# Minibinder variants against the helicase helix-turn-helix domain-containing protein (Peptostreptococcaceae)

Target sequence: MEVVWQNIEKLKDYQITYLLYKEGKNTSQISKIRNISVEEVNRHLICAKQEIKQIPKIEKDIITKFLEMDKESRINAINSLTNGESEILKKNLYKRIIKEDNAEDLMVLVWMCGELKDIRLLELVHLNSKHPHGGVRRMAYSAMGKIQSVESIRFLEKGLLDIKPQVRQYAAKSLSKIGDKESIRKLENLIKNPKEKEYVKRAFLDAIHSIKERDVKM

Starting minibinder sequence: MKISDEEFDKYFDEVFGKILPDVDEEEYNARKKIIKRLFENAEELGDDEDPEDLFESLADFFKKI

Structure prediction before any mutation:
């Protein structure tokens, strides 16, 4: 039975005390309202809180449900959301990214920001490009390429200097979509490094060509 | 989560002033601008969390990066 005022005839005394507490009344106020001692109010609150903790939580939160999916299922689920469902997902995603300590899960959450393409998630994506885990940084730069805000250009240019070659590659791929003339100059300078990995140099060259083609057509 | 500019500045200085003791004024203000944008985005997404709790969560987040 749900502990709500609508069920007052069936509520136990400590449950009524708890409902008053949830409304914001302090123990002294509850003591006067219920005509019981403050000590009894405190015992009621302990009993009610213990009862609530024993009620099993069988529903997984929406973010945990997404984390348990494989990639194809996540894409299909995101593409099937109504606008209202999408707003709920974005709200919960925002809160979870800030608190998530598992780097593998955080990679998925940052990837989801890119799939949702919502500018309101972009600042969290930018911050995660500074994460100590290279996989998380790689996903952050990839998400910038999907959201495609000009605010990301200087972040992506910084990613061209990442210590991990796979991160440099992803930064270049995303920069190819939104980079400018200054991006071209930086890429042309970086390609002169004889120690750079061949597949990273290829991504830098591809980015230069893509940006130049966009610039000419403008 | 609605927060006035004065409340935001107070909470930011209390929480991040302890974490960022010796950064210059330019870096301090840049961090403040970033955190303020995060609050604005959280509000737009309908986050009803207490502003003080969000500040604590963001402080922990910045320790990770």
């Amino acid at each position: 039975m749900e502990v709500v005022w609508q069920n007052i005839e069936k509520l136990k005394d400590y449950q009524i005390t708890y409902l008053l507490y949830k409304e914001g009344k302090n123990t002294s106020q509850i003591s006067k309202i219920r005509n019981i001692s403050v000590e009894e109010v405190n015992r009621h609150l302990i009993c009610a809180k213990q009862e609530i903790k024993q009620i099993p939580k069988i529903e997984k939160d929406i973010i945990t449900k997404f984390l348990e999916m494989d990639k194809e299922s996540r894409i299909n689920a995101i593409n099937s959301l109504t606008n209202g469902e999408s707003e709920i997902l974005k709200k919960n995603l925002y809160k979870r990214i800030i608190k998530e300590d598992n780097a593998e899960d955080l990679m998925v959450l940052v990837w989801m920001c890119g799939e949702l393409k919502d500018i309101r998630l972009l600042e969290l994506v930018h911050l995660n490009s500074k994460h100590p885990h290279g996989g998380v940084r790689r996903m952050a730069y990839s998400a910038m390429g999907k959201i495609q805000s000009v605010e990301s250009i200087r972040f992506l240019e910084k990613g061209l200097l990442d210590i991990k070659p796979q991160v440099r590659q992803y930064a270049a791929k995303s920069l190819s979509k939104i980079g400018d003339k200054e991006s071209i100059r930086k890429l042309e300078n970086l390609i002169k490094n004889p120690k750079e990995k061949e597949y990273v140099k290829r991504a830098f060259l591809d980015a230069i060509h893509s940006i130049k083609e966009r610039d000419v057509k403008m | 989560m609605k927060i006035s500019d004065e409340e935001f500045d107070k909470y930011f200085d209390e929480v991040f002033g302890k974490i960022l003791p010796d950064v210059d004024e330019e870096e301090y203000n840049a961090r403040k601008k970033i955190i303020k944008r995060l609050f604005e985005n959280a509000e737009e997404l309908g986050d009803d969390e207490d502003p003080e709790d969000l500040f604590e969560s963001l402080a922990d987040f910045f320790k990770k990066i």

Structures and outcomes alike are computed: no affinity measurement supports any of the judgements below, and whether any of these designs binds is unknown.

## I34L/L38E/L45F/L58Y

The first variant was built on the starting design, which served as the current lead. Three of its substitutions fell in the binder's helix 2. There I34 packed on the target's E123 and L127, and L45 on Y94 and R120. Between them, L38 packed on E123, L124 and L127, while its backbone hydrogen-bonded to Y94. The fourth, L58Y, replaced a helix 3 leucine that packed on the target's I98.

The modelled interface deteriorated sharply, and the lead stayed as it was. The prediction no longer settled on a dependable placement of the binder, so no new contacts can be read. L38E put a negative charge where a leucine had met two target leucines and the acidic E123, which probably hurt, but the four changes cannot be separated here.

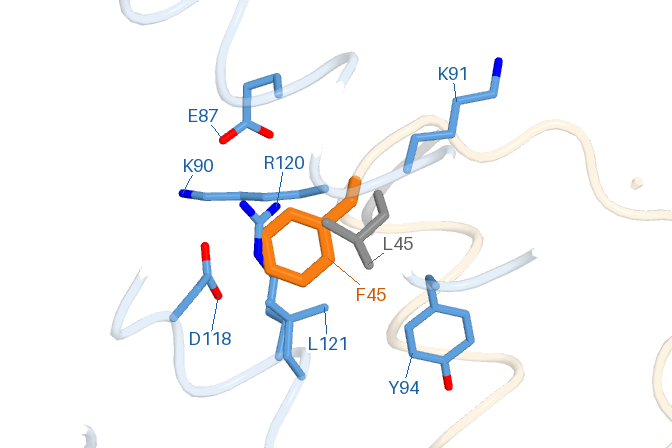
Close-up of L45F laid onto the earlier design's pose, with the old side chain in gray, the new one in orange and the target's residues, including Y94 and R120, in blue. Dashes in these pictures mark polar contacts in a single prediction; the text goes by what most predictions agree on, which may be fewer bonds.

## L58M

This variant changed only L58, in the binder's helix 3, whose side chain packed on the target's I98. Methionine is also nonpolar, but longer and more flexible than leucine.

Even so, the modelled interface fell apart, and L58 was kept. With no trustworthy pose, there are no contacts to explain the result. Polarity is an unlikely cause, since both residues are hydrophobic; the position may be sensitive to side-chain shape.

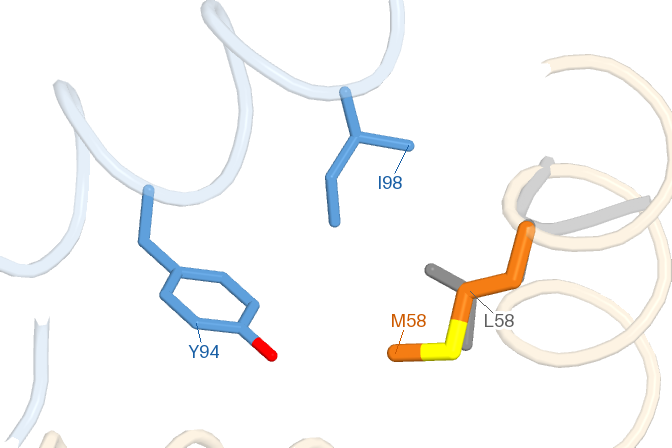
Close-up of L58M, with the target's Y94 and I98.

## K64R

K64, near the end of the binder's helix 3, formed a salt bridge with D101 in a target loop. The substitution kept the positive charge but exchanged lysine's amine for arginine's larger, flatter group.

The modelled interface improved, and K64R was carried into the current lead. R64 kept the salt bridge with D101 and added a side-chain hydrogen bond to the backbone of the target's I98. Arginine can form several hydrogen bonds at once, which probably suits a spot offering both an acid and exposed backbone.

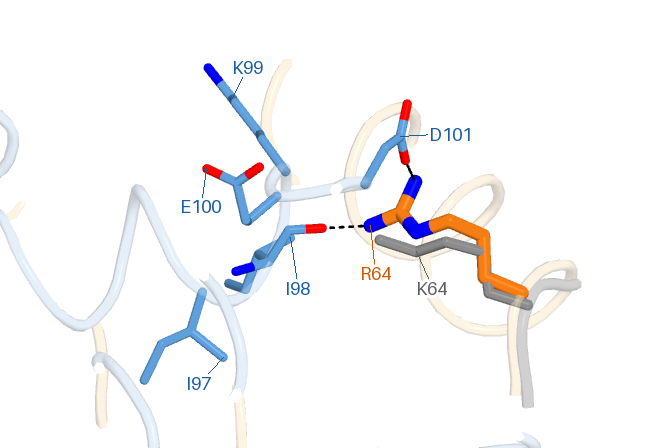
Close-up of K64R, with the target's I98 and D101 among the residues drawn.

## R37P/D47E/F61V/F62L

Four binder positions changed together. R37, in helix 2, made salt bridges with the target's E123 and E151; D47, in the following loop, packed on K95. In helix 3, F61 packed on I98, L124, L127 and N128, and F62 on L127.

A sharp deterioration followed, with no reliable pose, and none of the four was kept. R37P alone removed a positive charge facing two target acids and placed a proline, a poor fit for most helix interiors, in helix 2. That is a likely contributor, though the variant cannot show how much each change mattered.

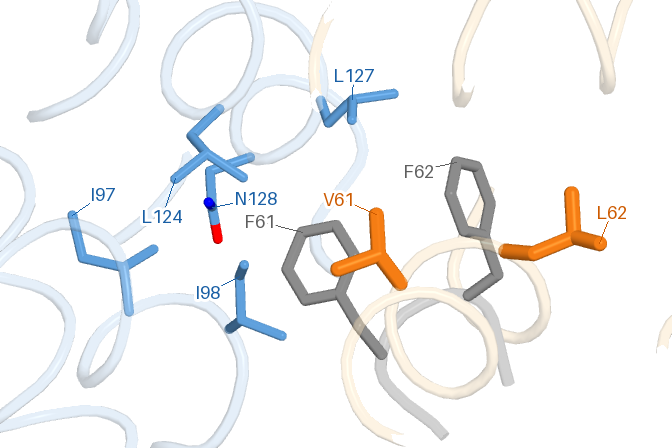
Close-up of F61V and F62L laid onto the earlier design's pose, with the target's I98, L124, L127 and N128 among the residues drawn.

## S57R

S57 sits in the binder's helix 3, where its small side chain packed on the target's K99. The substitution brought in a long, positively charged one.

The modelled interface deteriorated badly, so serine stayed. R57 only grazed the target's K95 and I98, and contacts elsewhere were lost: I34 with E123, D47 with K95, and F61 with N128. A likely reason is charge, as this part of the target already carries the lysines K95 and K99.

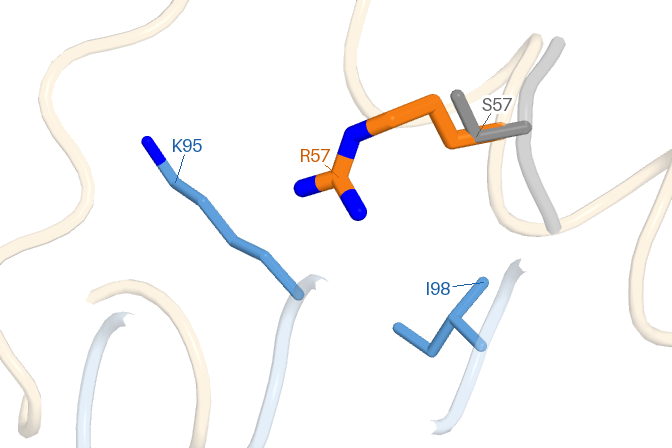
Close-up of S57R, with the old binder laid onto the new pose and the target's K95 and I98 drawn.

## F61M

F61, in the binder's helix 3, was packed against the target's I98, L124, L127 and N128. This variant exchanged its aromatic ring for methionine's slimmer, flexible chain.

The modelled interface improved, and F61M joined K64R in the current lead. M61 itself touched less, keeping only I98 and L124, while R64 now packed on D101 and I65 on K130. Methionine remains hydrophobic, and its flexibility may have let the neighbouring side chains settle better.

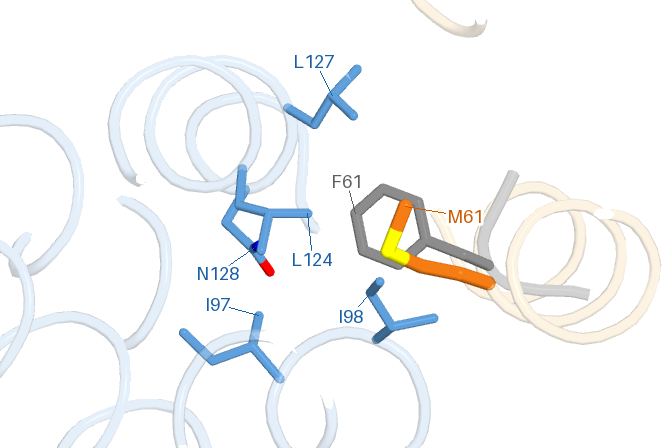
Close-up of F61M, with the target's I98, L124, L127 and N128 among the residues drawn.

## N41D

In the middle of the binder's helix 2, N41 packed on the target's Y94 and R120, and its side chain hydrogen-bonded to the backbone of R120. Aspartate is nearly the same size but carries a negative charge.

The result was a sharp deterioration, and N41 was retained. D41 still packed on R120, but the contact with Y94 and the hydrogen bond were gone, as was the salt bridge between the binder's R37 and the target's E123. An acid beside an arginine would normally be welcome, so the loss suggests that the neutral amide's hydrogen bonding mattered more here.

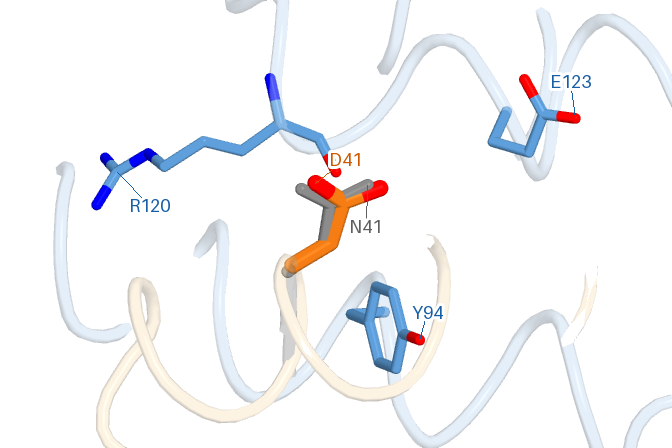
Close-up of N41D, with the target's Y94, R120 and E123.

## D47I

D47 lies in the loop after the binder's helix 2 and packed on the target's K95. Here a charged side chain gave way to a branched, hydrophobic one.

The modelled interface improved, and D47I was added to the current lead. I47 packed on K91, Y94 and K95, although N41 lost its hydrogen bond to the backbone of R120. Isoleucine can rest against the ring of Y94 and the carbon chains of the two lysines, which plausibly outweighed the loss of a negative charge near them.

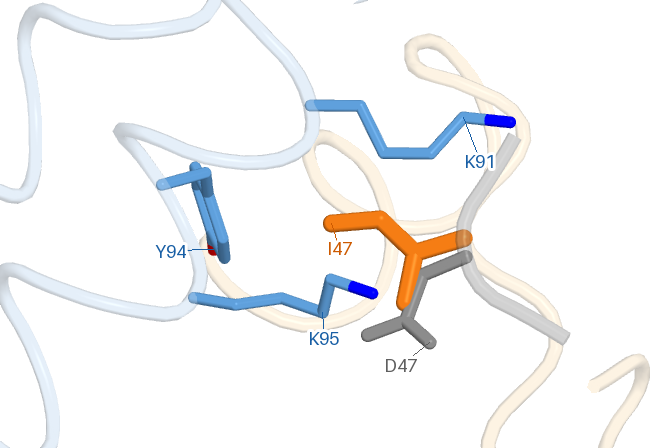
Close-up of D47I, with the target's K91, Y94 and K95.

## M1L/G17A/L54F/I65L

Two of these four substitutions, M1L at the binder's start and G17A in helix 1, lay at positions with no steady target contact. L54, in helix 3, only brushed the target's I98. I65, at the far end of the chain, packed on L127, K130 and H131.

Together they improved the modelled interface, and all four entered the current lead. F54 packed on both Y94 and I98; L65 kept L127 and H131 but not K130; N41 regained its hydrogen bond to the backbone of R120. The larger aromatic ring at position 54 probably helped by reaching Y94, but the variant does not isolate it from the other three changes.

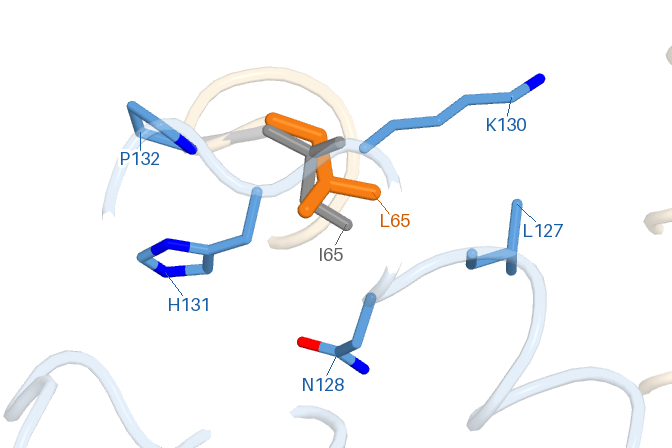
Close-up of I65L, with the target's L127, K130 and H131 among the residues drawn.

## L38A/A42S/L45F/F54Y

This variant altered three helix 2 positions and one in helix 3. L38 packed on the target's E123, L124 and L127, with its backbone hydrogen-bonded to Y94; A42 packed on Y94; L45 on Y94 and R120; and F54 on Y94 and I98.

The modelled interface collapsed, leaving no dependable pose, and the lead was unchanged. L38A cut back a side chain that had filled space against two target leucines, while A42S and F54Y each added a hydroxyl to a nonpolar contact. Any of these could have contributed, and the blame cannot be divided.

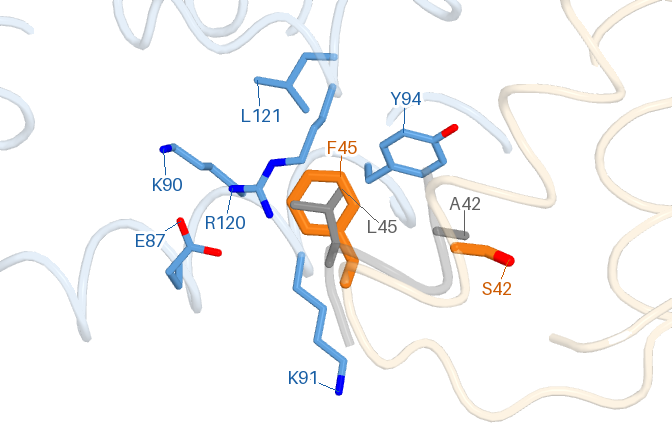
Close-up of L45F and A42S, with the target's Y94 and R120 among the residues drawn.

## E40D

E40, in the binder's helix 2, had no steady contact with the target. The substitution shortened the side chain and kept its negative charge.

The modelled interface was essentially unchanged, and E40 stayed in the lead. D40 made no steady contact either, which fits the flat result.

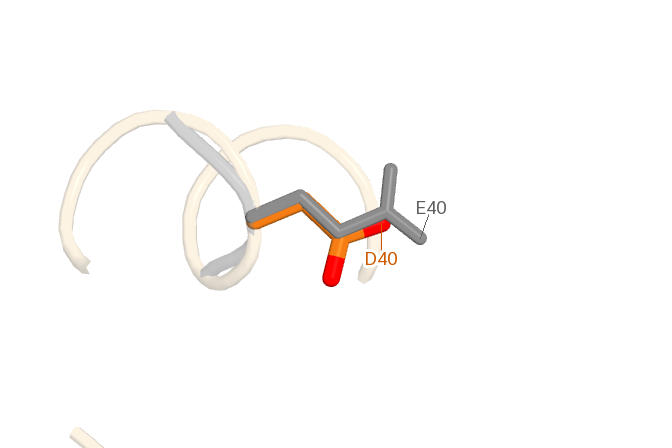
Close-up of E40D, where no target residue is close enough to be drawn.

## E44Q/I47V/S57R/L58A

Four positions in the current lead changed at once. The backbone of E44, in helix 2, hydrogen-bonded to the target's R120. I47, in the loop, packed on K91, Y94 and K95. In helix 3, S57 lightly touched I98 and K99, and L58 packed on I98.

The modelled interface deteriorated sharply, and nothing was carried forward. Q44 kept its backbone hydrogen bond, but V47 held only K95, A58 merely skimmed I98, and R57 made slight contacts with K95, I98 and K99. The backbone hydrogen bond from G46 to K91 also disappeared. Smaller side chains at 47 and 58 probably left less hydrophobic contact, though their share of the loss cannot be told apart from that of R57.

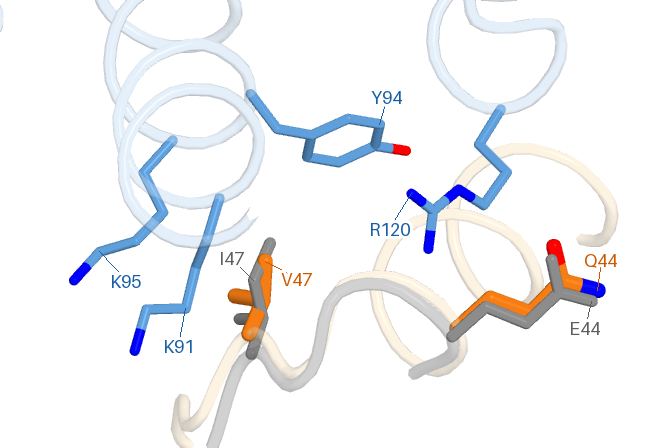
Close-up of I47V and E44Q, with the target's K91, Y94, K95 and R120.

## K63R

K63, in the binder's helix 3, had no steady contact with the target. Arginine preserved its positive charge.

The modelled interface held level, and lysine was kept. R63 found no steady contact either, so the exchange had little to act on.

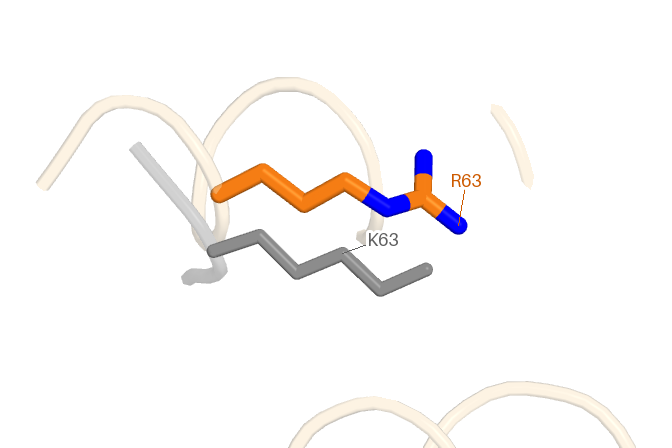
Close-up of K63R, where no target residue is close enough to be drawn.

## R64I

By this stage R64, in the binder's helix 3, packed on the target's D101, and its side chain hydrogen-bonded to the backbone of I98. The substitution replaced it with an uncharged, hydrophobic residue.

The modelled interface deteriorated sharply, and R64 stayed. I64 packed on the target's P132 instead, losing both earlier contacts. Isoleucine's side chain can neither pair with an acid nor form a hydrogen bond, a likely reason for the decline.

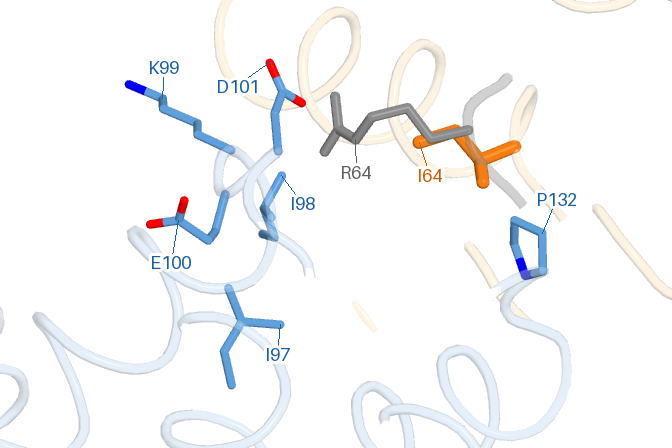
Close-up of R64I, with the target's I98, D101 and P132 among the residues drawn.

## L38Q

This variant tested L38 by itself. In the lead, it packed on the target's E123, L124 and L127, and its backbone hydrogen-bonded to Y94. Glutamine is longer and polar, but uncharged.

A sharp deterioration followed, and leucine was kept. Q38 hydrogen-bonded to Y94 through its side chain and still packed on E123, but lost both target leucines. Elsewhere, E44 gained a salt bridge with R120, L45 reached K90 and M61 reached L127; I34 lost L127, N41 lost Y94, and E44 lost its backbone hydrogen bond to R120. The new polar contacts apparently did not repay the cost of placing an amide where a hydrophobic side chain had been.

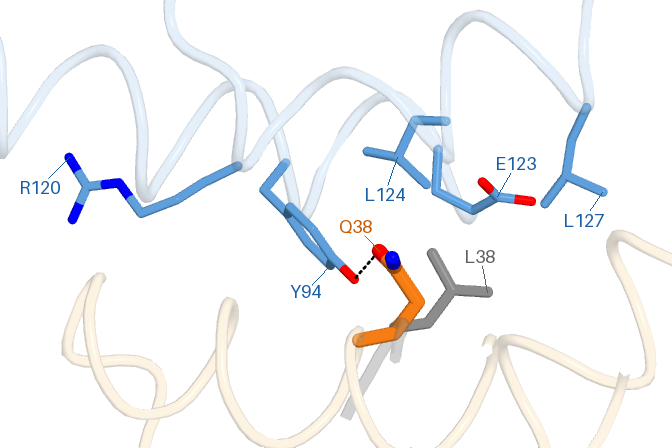
Close-up of L38Q, with the target's Y94, R120, E123, L124 and L127.

## L38K

The same helix 2 leucine, with the same contacts to E123, L124, L127 and Y94, was next replaced by lysine. Its positive charge could in principle have paired with the target's E123.

The modelled interface again deteriorated sharply, without a dependable pose, and L38 remained. Possible attraction to E123 evidently did not make up for putting a charge against L124 and L127.

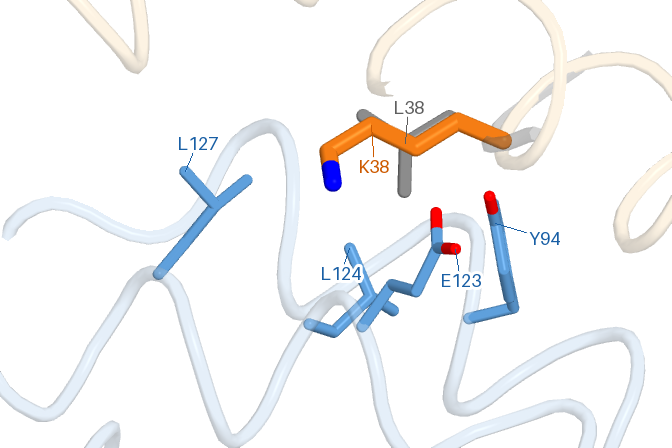
Close-up of L38K, with the target's Y94, E123, L124 and L127.

## M61T

M61, in the binder's helix 3, packed on the target's I98 and L124. Threonine is shorter and carries a hydroxyl.

The modelled interface deteriorated sharply, and methionine was kept. T61 packed on L127 but lost I98 and L124, while F62 lost its contact with L127 and R64 its packing on D101. The likely cause is that threonine offers too little hydrophobic surface here.

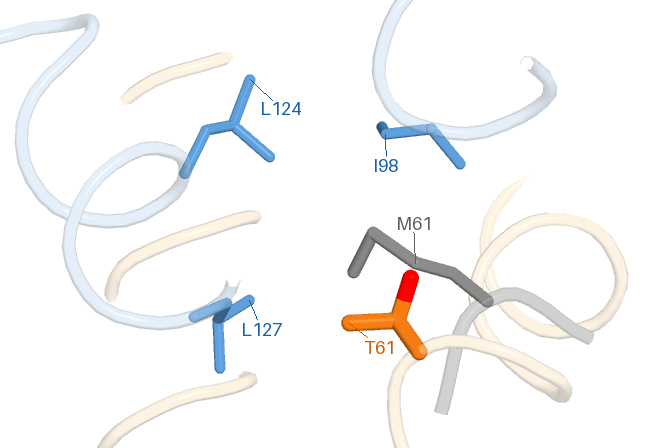
Close-up of M61T, with the target's I98, L124 and L127.

## R64N

R64 was tested once more, from the same contacts: packing on the target's D101 and a side-chain hydrogen bond to the backbone of I98. Asparagine is polar but short and neutral.

The modelled interface deteriorated, though less severely than with isoleucine, and R64 was retained. N64 only lightly touched D101 and P132. Its amide can still form hydrogen bonds, but it lacks arginine's length and charge, which probably explains the weaker contact.

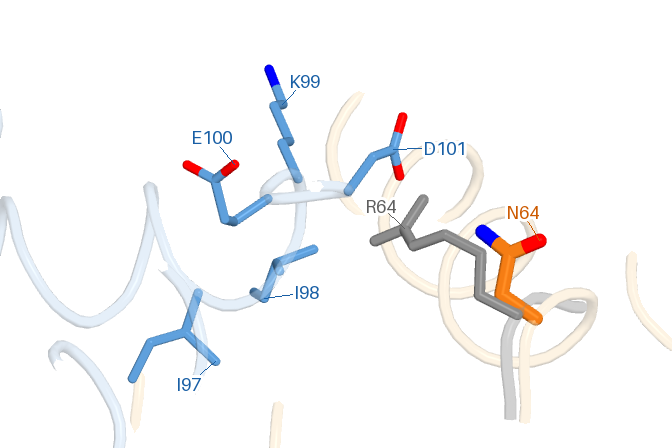
Close-up of R64N, with the target's I98 and D101 among the residues drawn.

## Final design

The overall best was the lead carrying K64R, F61M, D47I, M1L, G17A, L54F and I65L. Its modelled interface improved greatly on that of the starting design, and its predicted pose was confident.

Final minibinder sequence: LKISDEEFDKYFDEVFAKILPDVDEEEYNARKKIIKRLFENAEELGIDEDPEDFFESLADMFKRL

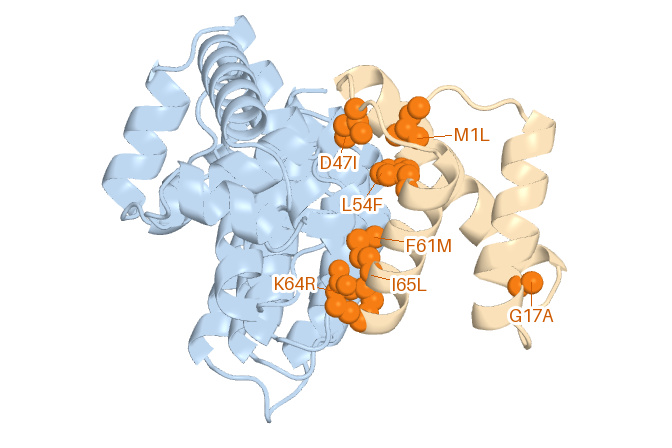
The whole final complex, with the target in pale blue, the binder in pale orange and the side chains that differ from the start as orange spheres.

## What this target wants from a binder

The predictions favor a hydrophobic stripe along the binder's helix 2, with polar groups at chosen points beside it. L38 is the clearest anchor: glutamine and lysine each failed there alone, and glutamate and alanine failed in combinations. Leucine suits the target's L124 and L127, and neither charge nor a polar amide replaced it. N41 is best left as asparagine, since aspartate lost its contact with Y94 and its hydrogen bond to R120. R37 faces the acids E123 and E151, so a positive charge makes sense there, though its only replacement came in a group.

In helix 3, position 61 favors a flexible hydrophobic side chain: methionine improved on phenylalanine, threonine failed, and valine failed only in company. L58 should stay leucine, as even methionine was poorly tolerated beside I98. Position 64 wants arginine, which can serve both D101 and the backbone of I98; lysine did less well, and asparagine and isoleucine worse still. Adding positive charge at position 57, near K95 and K99, is best avoided.

In the loop, isoleucine at position 47 is favored for its contact with K91, Y94 and K95. Phenylalanine at 54 and leucine at 65 look compatible with the site, but they arrived together, so their separate value remains open. Conservative changes at 40 and 63, away from the target, made little difference; effort is better spent where side chains meet it.